The target is a DUF721 domain-containing protein from a Gammaproteobacteria bacterium.

Target sequence: MKKISSFLPKHVINKQDLLTHINTQLNHILEDKLKTKVTITSIKDNILIVFCEDSSVATLMRFEKHRYLKLLNQNSRIKILDMKICI

Starting nanobody, numbered sequentially along the chain: QVQLQESGGGLVQAGGSLRLSCAASGSDFRYFFFGWYRQAPGKEREQVAGIRTDGTTYYADSVKGRFTISRDNDTVYLQMNSLKPEDTAVYYCAAFDYRLVGSGEALLYWGQGTQVTVSS

The predicted pose of the binder on its target:
């Protein structure tokens, strides 16, 4: 597993810019009915903290977690290890 | 209402094959996602394969190329080839009604599980 920092310019990556980037990527891959219903609120130890509008959205995100992780990691500036799905 | 019943588990030697089945009843399963999960003792339950309503599939890296998920309307299968001792686990069928996303309520339905044991 490579750390993304080995492929980026030596600029310091702040968490707010990283979070905005990952949320943008998530919105590109979410189905239309899920857009605006899922938000990544923080990143802790390469684990995304993901808030969902309600239990139906959370159930789908948990069921599809590995698919979303794979898609996010294809374009991610860092390695994303997991998602913690919250309501 | 929705019920899932797994079958096809058992004891098999390393390198062998098993075919798991999951019979679903109690709804219109054209609109359901299905998945196979497994849980070894002392470990977290993990998704090994999934199949969406449009037939799109997902496989965990640990099983890719060896396992195949497929579905008939109300029955889901997991063909497991080239089995390894590390595949030993209880395997669960899971289902989720995609129509309920965004409705505020959804349930992920689980079967009772079927034991797969791979001897070395």
């Amino acid at each position: 597993m490579k750390k993304i920092s080995s492929f980026l310019p030596k600029h310091v990556i702040n968490k707010q810019d990283l979070l905005t980037h990952i949320n943008t990527q998530l919105n590109h891959i979410l189905e239309d009915k899920l857009k605006t219903k899922v938000t990544i609120t923080s990143i802790k130890d390469n684990i995304l903290i993901v808030f969902c509008e309600d239990s139906s959205v959370a159930t789908l995100m948990r069921f599809e977690k590995h698919r979303y992780l794979k898609l996010l990691n294809q374009n991610s500036r860092i390695k994303i290890l997991d998602m913690k799905i919250c309501i | 209402q929705v019920q899932l019943q797994e079958s096809g588990g058992g004891l098999v030697q390393a390198g062998g094959s098993l075919r798991l089945s999951c019979a679903a009843s109690g709804s219109d399963f054209r609109y359901f996602f299905f998945g196979w999960y497994r849980q070894a003792p002392g470990k977290e339950r993990e998704q090994v394969a999934g199949i969406r309503t449009d037939g799109t599939t997902y496989y965990a890296d640990s099983v890719k190329g060896r396992f195949t998920i497929s579905r008939d309307n109300d029955t889901v299968y997991l063909q497991m080839n080239s089995l390894k001792p590390e595949d030993t686990a209880v395997y669960y069928c899971a289902a989720f009604d995609y129509r309920l996303v965004g409705s505020g309520e959804a349930l992920l339905y689980w079967g009772q599980g079927t034991q797969v044991t791979v001897s070395s």

All structures and binding outcomes here are computed predictions, with no affinity measurements behind them.

## Design 1: Position 102

Gly102→Asn, in the nanobody's CDR3, was predicted to diminish binding. The glycine had made a backbone hydrogen bond to the target's Ser56, while the variant could not be placed reliably on the target. Asparagine may have fitted this part of the loop poorly, but there were no dependable contacts to confirm that. The starting nanobody remained the parent sequence.

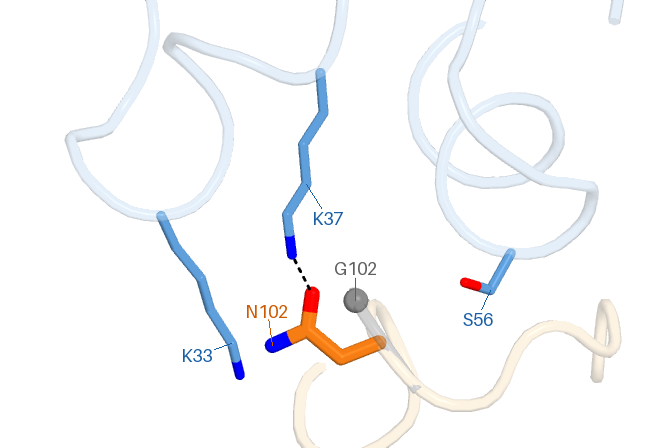
Gly102→Asn near target Lys33, Lys37 and Ser56, with the old side chain in gray, the new one in orange and target residues in blue. In every panel, a dashed line is a polar contact in that particular model; a bond that most other predictions lack is treated as absent in the text.

## Design 2: Position 96

Phe96→Leu, also in CDR3, was expected to enhance affinity. Phenylalanine had rested against the target's Thr59 and Leu60. Leucine kept those contacts and reached target Phe63 as well, while the nanobody's Leu107 settled against Ser56 and Thr59. A smaller but still hydrophobic side chain may have let the loop sit closer to this helix. The design became the parent sequence.

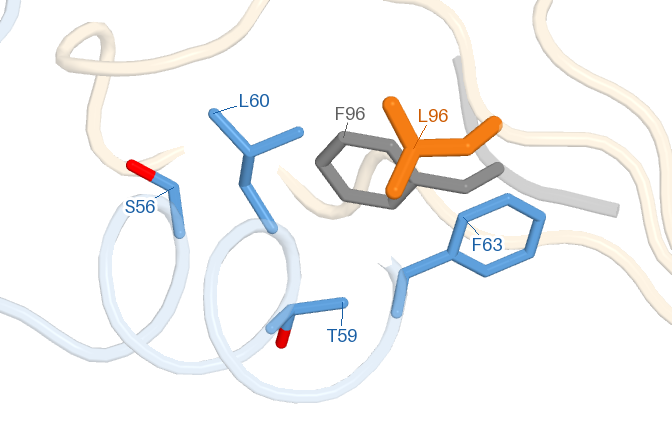
Phe96→Leu beside target Ser56, Thr59, Leu60 and Phe63.

## Design 3: Position 98

With Tyr98→Arg in CDR3, the design ranked far lower than the parent sequence. Tyrosine had hydrogen-bonded to target Glu31, lain against Glu31, Lys33 and Leu60, and bonded through its backbone to Lys33. Arginine formed a salt bridge with Glu31 and still touched Leu60, but brought positive charge close to Lys33.

New backbone bonds appeared along the loop, yet the nanobody's Leu96 lost Thr59 and its Leu107 left Ser56 and Thr59. Charge repulsion and lost packing probably outweighed the salt bridge, and tyrosine stayed.

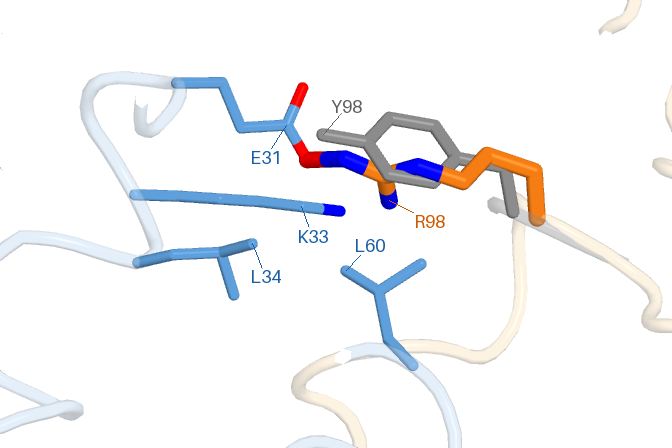
Tyr98→Arg among target Glu31, Lys33, Leu34 and Leu60.

## Design 4: Positions 58 and 102

Tyr58→Phe/Gly102→Ser was predicted to boost binding. In CDR2, Tyr58 had touched and hydrogen-bonded to the target's His66. Phenylalanine gave up that bond but spread its contact across Phe63, Glu64, His66 and Arg67, perhaps because a ring without a hydroxyl could lie differently along the helix.

In CDR3, Ser102 traded glycine's backbone bond to target Ser56 for one to Lys37 and leaned against Lys33. The backbones of nanobody Gly104 and Glu105 took up bonding to Ser56, and Ala60 met His66, although Tyr98 let go of Lys33 and Leu96 of Thr59. Neither change was tested alone, so the credit belonged to the pair, and both entered the parent sequence.

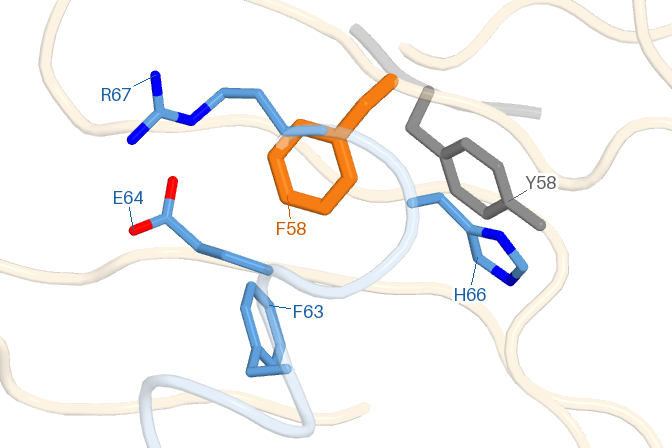
Tyr58→Phe with target Phe63, Glu64, His66 and Arg67.

## Design 5: Position 105

Glu105→Ile in CDR3 was expected to reduce affinity sharply. Glutamate's backbone had bonded to target Ser56, which isoleucine only grazed. Nearby, the nanobody's Val101 lost target Val57, and its Ser102 lost both Lys33 and Lys37. A hydrophobic, β-branched residue may have been a poor match for this stretch of loop. The change was dropped.

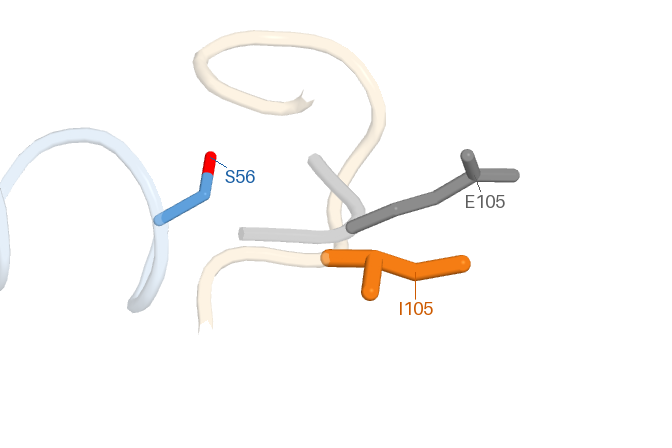
Glu105→Ile next to target Ser56.

## Design 6: Positions 52 and 108

The design carrying Arg52→Ser/Leu108→Ala ranked much lower. Arg52, in CDR2, had formed a salt bridge with target Glu64 and rested against Arg67 despite their shared charge. Serine offered only a hydrogen bond to Glu64. In CDR3, Leu108 had covered target Thr59 and Phe63, whereas alanine reached just Phe63.

Small packing gains at the nanobody's Ala94 and Leu96 evidently did not compensate. Either shortened side chain could have caused the drop, and neither change was kept.

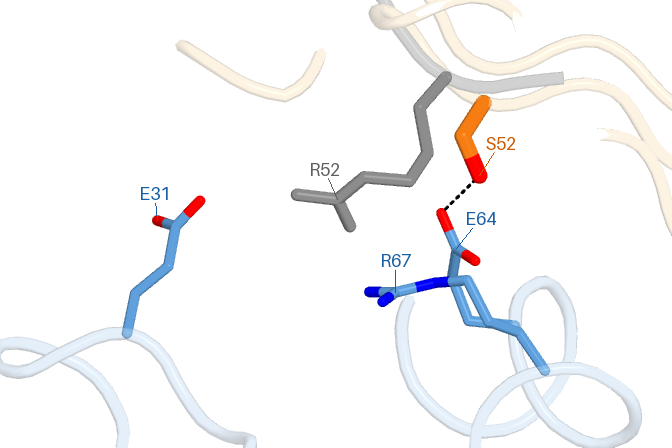
Arg52→Ser with target Glu31, Glu64 and Arg67.

## Design 7: Position 34

Phe34→Trp, in CDR1, was predicted to diminish binding substantially. Both rings made only glancing contact with target Phe63, so the effect was probably indirect. The nanobody's Phe58 slid off Phe63 and Glu64 and picked up Lys70, and its Ala60 lost His66, though Tyr37 and Leu96 gained contacts. This position usually faces a nanobody's core, where extra bulk could displace the binding loops. Phenylalanine was retained.

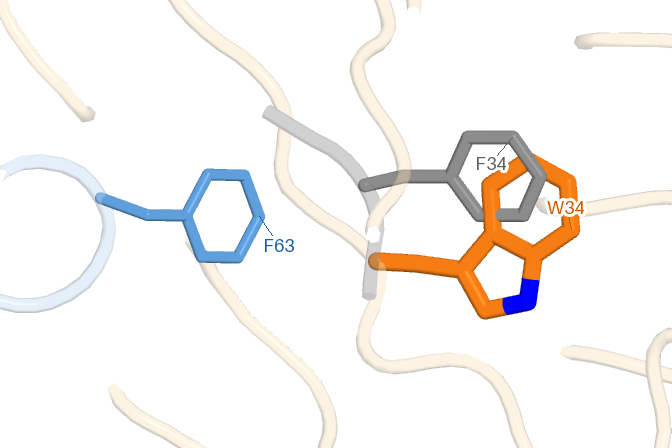
Phe34→Trp near target Phe63.

## Design 8: Position 94

For Ala94→Leu, at the base of CDR3, the expected loss of affinity was large. Alanine had made no consistent contact with the target, and the leucine variant yielded no trustworthy binding pose. A larger side chain may have crowded the residues that surround target Phe63, though no contacts were available to show it. The parent sequence stood.

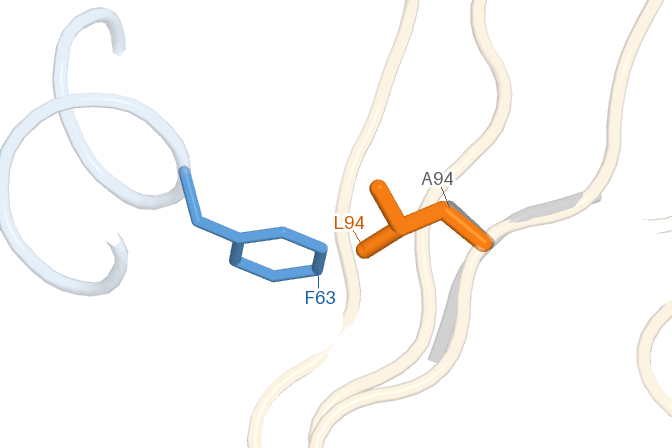
Ala94→Leu near target Phe63, with the variant laid onto the earlier design's pose.

## Design 9: Positions 96 and 108

Leu96→Val/Leu108→His ranked far below the parent sequence. These CDR3 leucines had shared target Phe63, with Leu96 also touching Leu60 and Leu108 touching Thr59. The variant's position on the target was uncertain. Shortening one leucine and making the other polar plausibly weakened this hydrophobic cluster, but their effects could not be separated. Both leucines stayed.

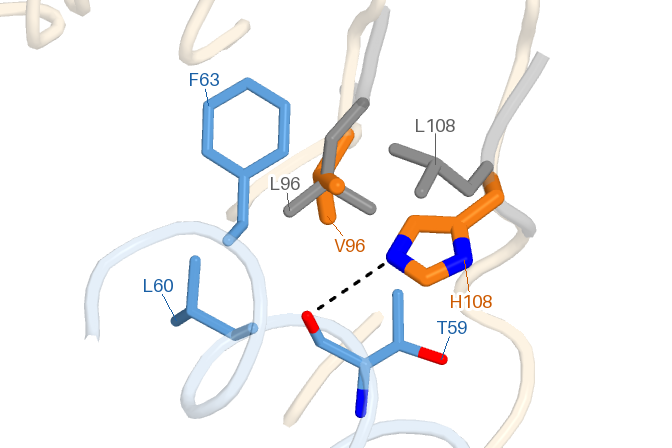
Leu96→Val/Leu108→His with target Thr59, Leu60 and Phe63.

## Design 10: Position 33

Phe33→Asp in CDR1 was predicted to diminish binding severely. The ring had spanned target Leu60, Phe63 and Glu64, and with aspartate no reliable complex emerged. The likely problems were lost hydrophobic coverage and a negative charge placed beside Glu64. The change was discarded.

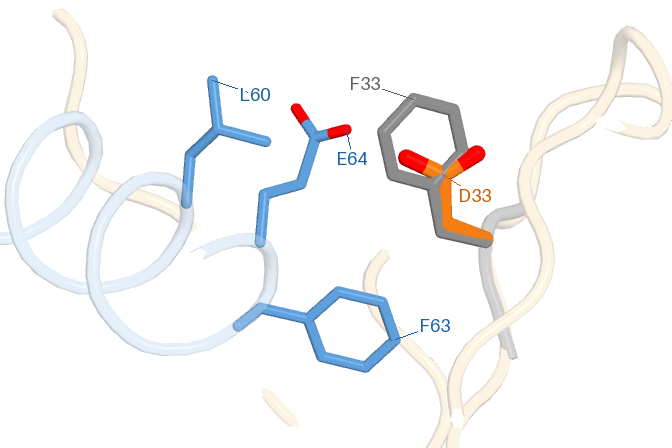
Phe33→Asp by target Leu60, Phe63 and Glu64, with the variant laid onto the earlier design's pose.

## Design 11: Position 33 again

Phe33→Ile was expected to reduce affinity greatly. Isoleucine held on to target Phe63 but missed Leu60 and Glu64. The nanobody's Ala94 gained contact with Phe63, while its Phe58 lost Glu64 and its Gln47 no longer rested on His66. Hydrophobicity alone seemed insufficient here, and the broad reach of the ring probably mattered. Phe33 remained.

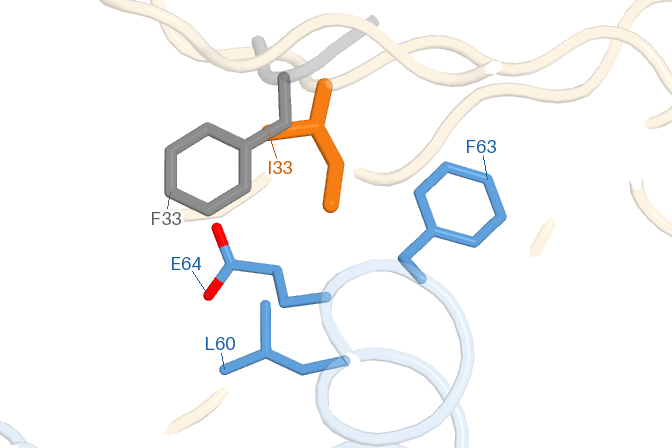
Phe33→Ile facing target Leu60, Phe63 and Glu64.

## Design 12: Position 34 again

Phe34→Lys ranked lower than the parent sequence. Like phenylalanine, lysine hardly met target Phe63. As with tryptophan, however, the nanobody's Phe58 came away from Phe63 and Glu64, and this time Gln47 also lost its packing against His66. Together the variants suggested that Phe34 helps position the residues that do the binding, and it was kept.

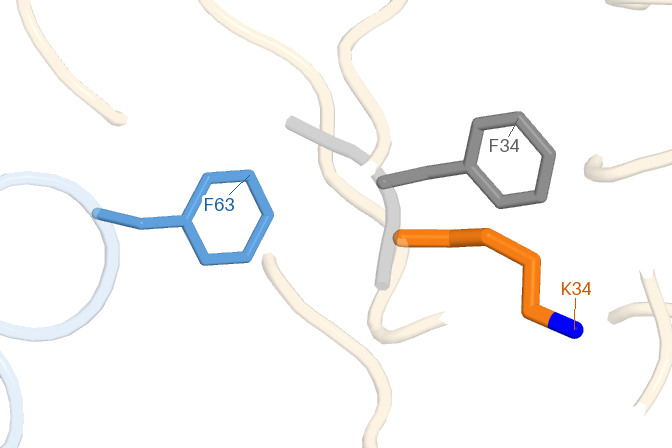
Phe34→Lys near target Phe63.

## Design 13: Position 96 again

Leu96→Met was predicted to diminish binding by a wide margin. Methionine preserved leucine's contacts with target Leu60 and Phe63 and added Thr59, so the contacts did not explain the result. Its flexible, unbranched chain may simply have filled the space less well. Leucine stayed.

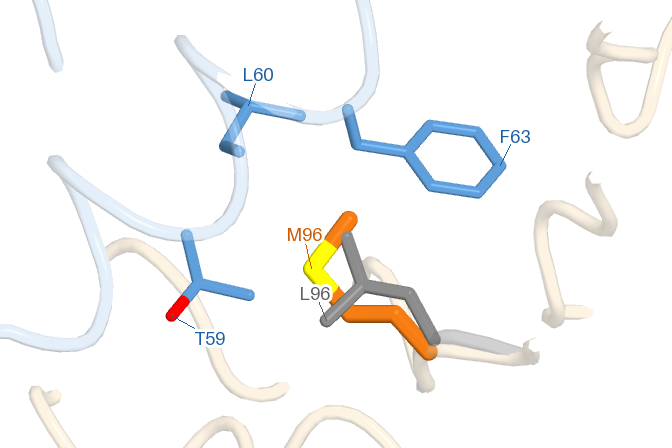
Leu96→Met against target Thr59, Leu60 and Phe63.

## Design 14: Position 53

Thr53→Ser, in CDR2, was expected to enhance affinity. Neither residue touched the target consistently, and the rest of the interface was unchanged, leaving the gain unexplained by contacts. Removing a methyl group may have eased the loop next to the nanobody's Arg52. Ser53 joined the parent sequence.

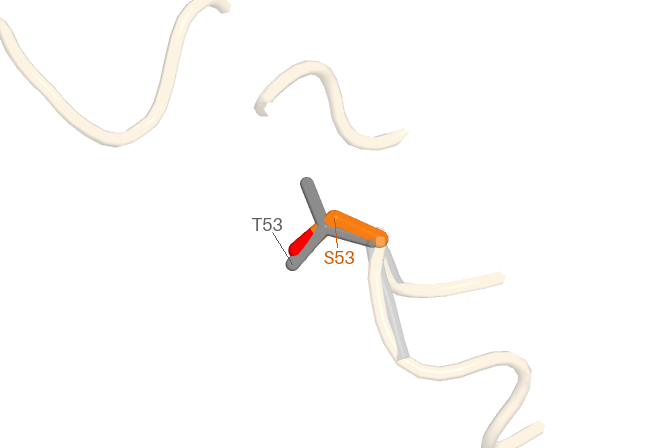
Thr53→Ser, with no target residue close enough to be drawn.

## Design 15: Position 105 again

Glu105→Ile, now made alongside Ser53, ranked far lower. This time isoleucine kept the backbone hydrogen bond to target Ser56, and no other contacts were lost. The broken bond in Design 5 therefore could not be the whole explanation. Glutamate's charge or its effect on loop shape may have mattered, and it was retained.

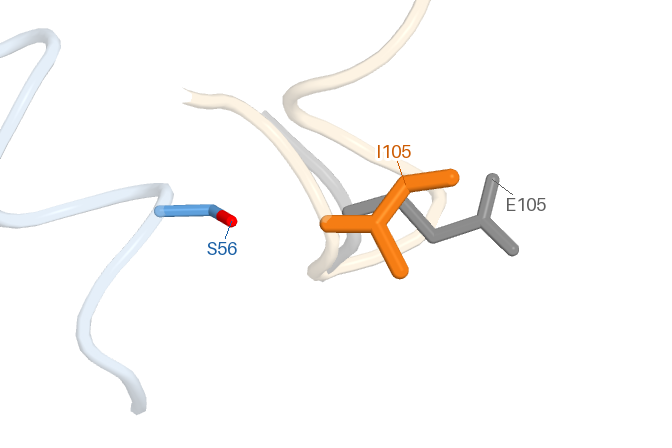
Glu105→Ile beside target Ser56.

## Design 16: Position 57

Thr57→Pro in CDR2 was predicted to leave binding about the same. Neither side chain had a lasting contact with the target. The neighboring Phe58 lost target His66, while the nanobody's Leu108 gained Thr59. Proline appeared to be tolerated without any advantage, so the parent sequence kept threonine.

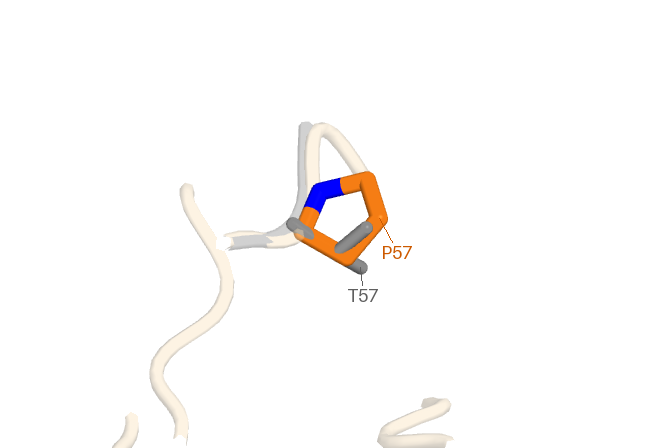
Thr57→Pro, with no target residue near enough to be shown.

## Design 17: Position 96 once more

Leu96→Val on its own was expected to reduce affinity steeply. The shorter valine still touched target Phe63 but no longer reached Leu60. The nanobody's Phe58 lost Phe63 and Glu64, and its Ala60 lost His66, although Arg52 gained a salt bridge with Glu31. With phenylalanine and methionine also ranking below leucine, this site seemed to select for a particular shape. The change was not kept.

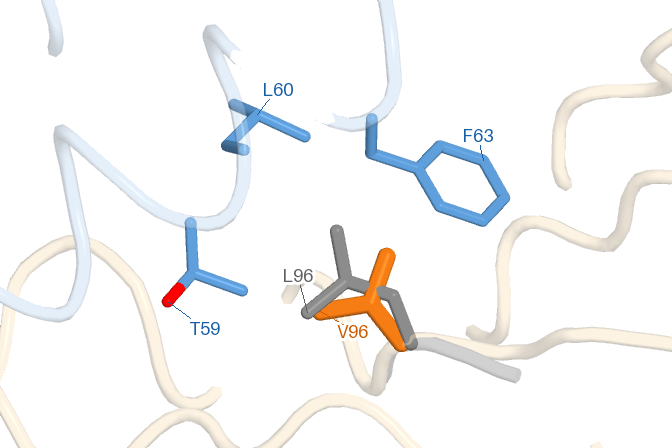
Leu96→Val with target Thr59, Leu60 and Phe63.

## Design 18: Positions 33 and 105

Phe33→Pro/Glu105→Asp ranked much lower, and no dependable pose was found. In the parent sequence, Phe33 had covered target Leu60, Phe63 and Glu64, and Glu105 had bonded through its backbone to Ser56. Losing the aromatic ring was a plausible cause, given the earlier changes at position 33, but the aspartate's effect was not isolated. Neither change was carried forward.

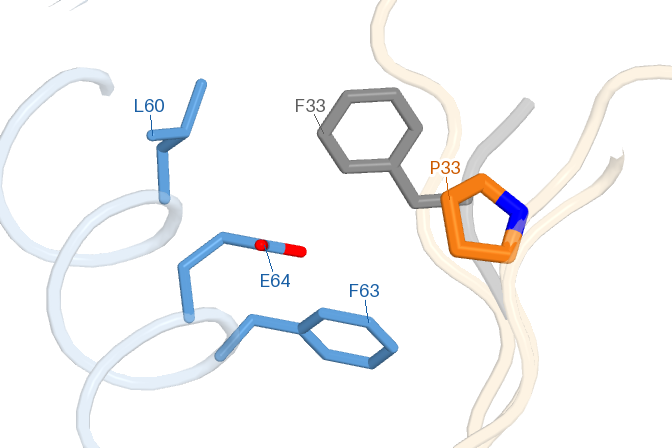
Phe33→Pro near target Leu60, Phe63 and Glu64.

## The final sequence

The best was Design 14, carrying Thr53→Ser/Tyr58→Phe/Phe96→Leu/Gly102→Ser. It ranked far higher than the starting nanobody, and its interface was predicted with confidence.

Final sequence: QVQLQESGGGLVQAGGSLRLSCAASGSDFRYFFFGWYRQAPGKEREQVAGIRSDGTTFYADSVKGRFTISRDNDTVYLQMNSLKPEDTAVYYCAALDYRLVSSGEALLYWGQGTQVTVSS

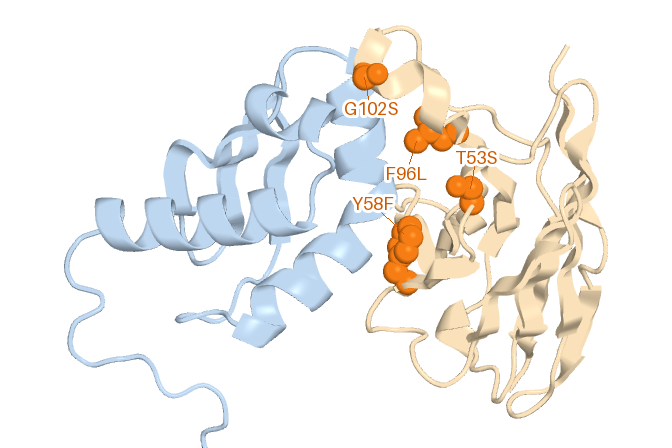
The whole final complex, with the target in pale blue, the nanobody in pale orange and side chains that differ from the start as orange spheres.

## What this target wants

Above all, the predictions favor closely fitted hydrophobic cover for the target's Leu60 and Phe63. On the nanobody, that means an aromatic ring at position 33 and leucine at 96, supported by Tyr37 and Leu108. Further along the helix, Phe58 lay across target Phe63, Glu64, His66 and Arg67, Gln47 and Ala60 met His66, and Arg52 supplied a positive partner for Glu64. Positions 52, 58 and 108 were only changed in pairs, so their individual preferences are less certain.

In CDR3, the predictions favor tyrosine at 98, which can both hydrogen-bond to target Glu31 and contact Leu34 and Leu60. They also favor a loop that rests Val101 on Val57 and Leu60, holds Lys37 through the backbone of Ser102, and presents the backbone of residues 104 to 106 to Ser56. Behind the interface, they prefer the nanobody's Phe34, Ser53 and a small Ala94.

The changes to avoid, by these predictions, are a smaller or acidic residue at nanobody position 33, a replacement for leucine at 96, positive charge at 98 beside target Lys33, asparagine at 102, isoleucine at 105, and added bulk at 34 or 94.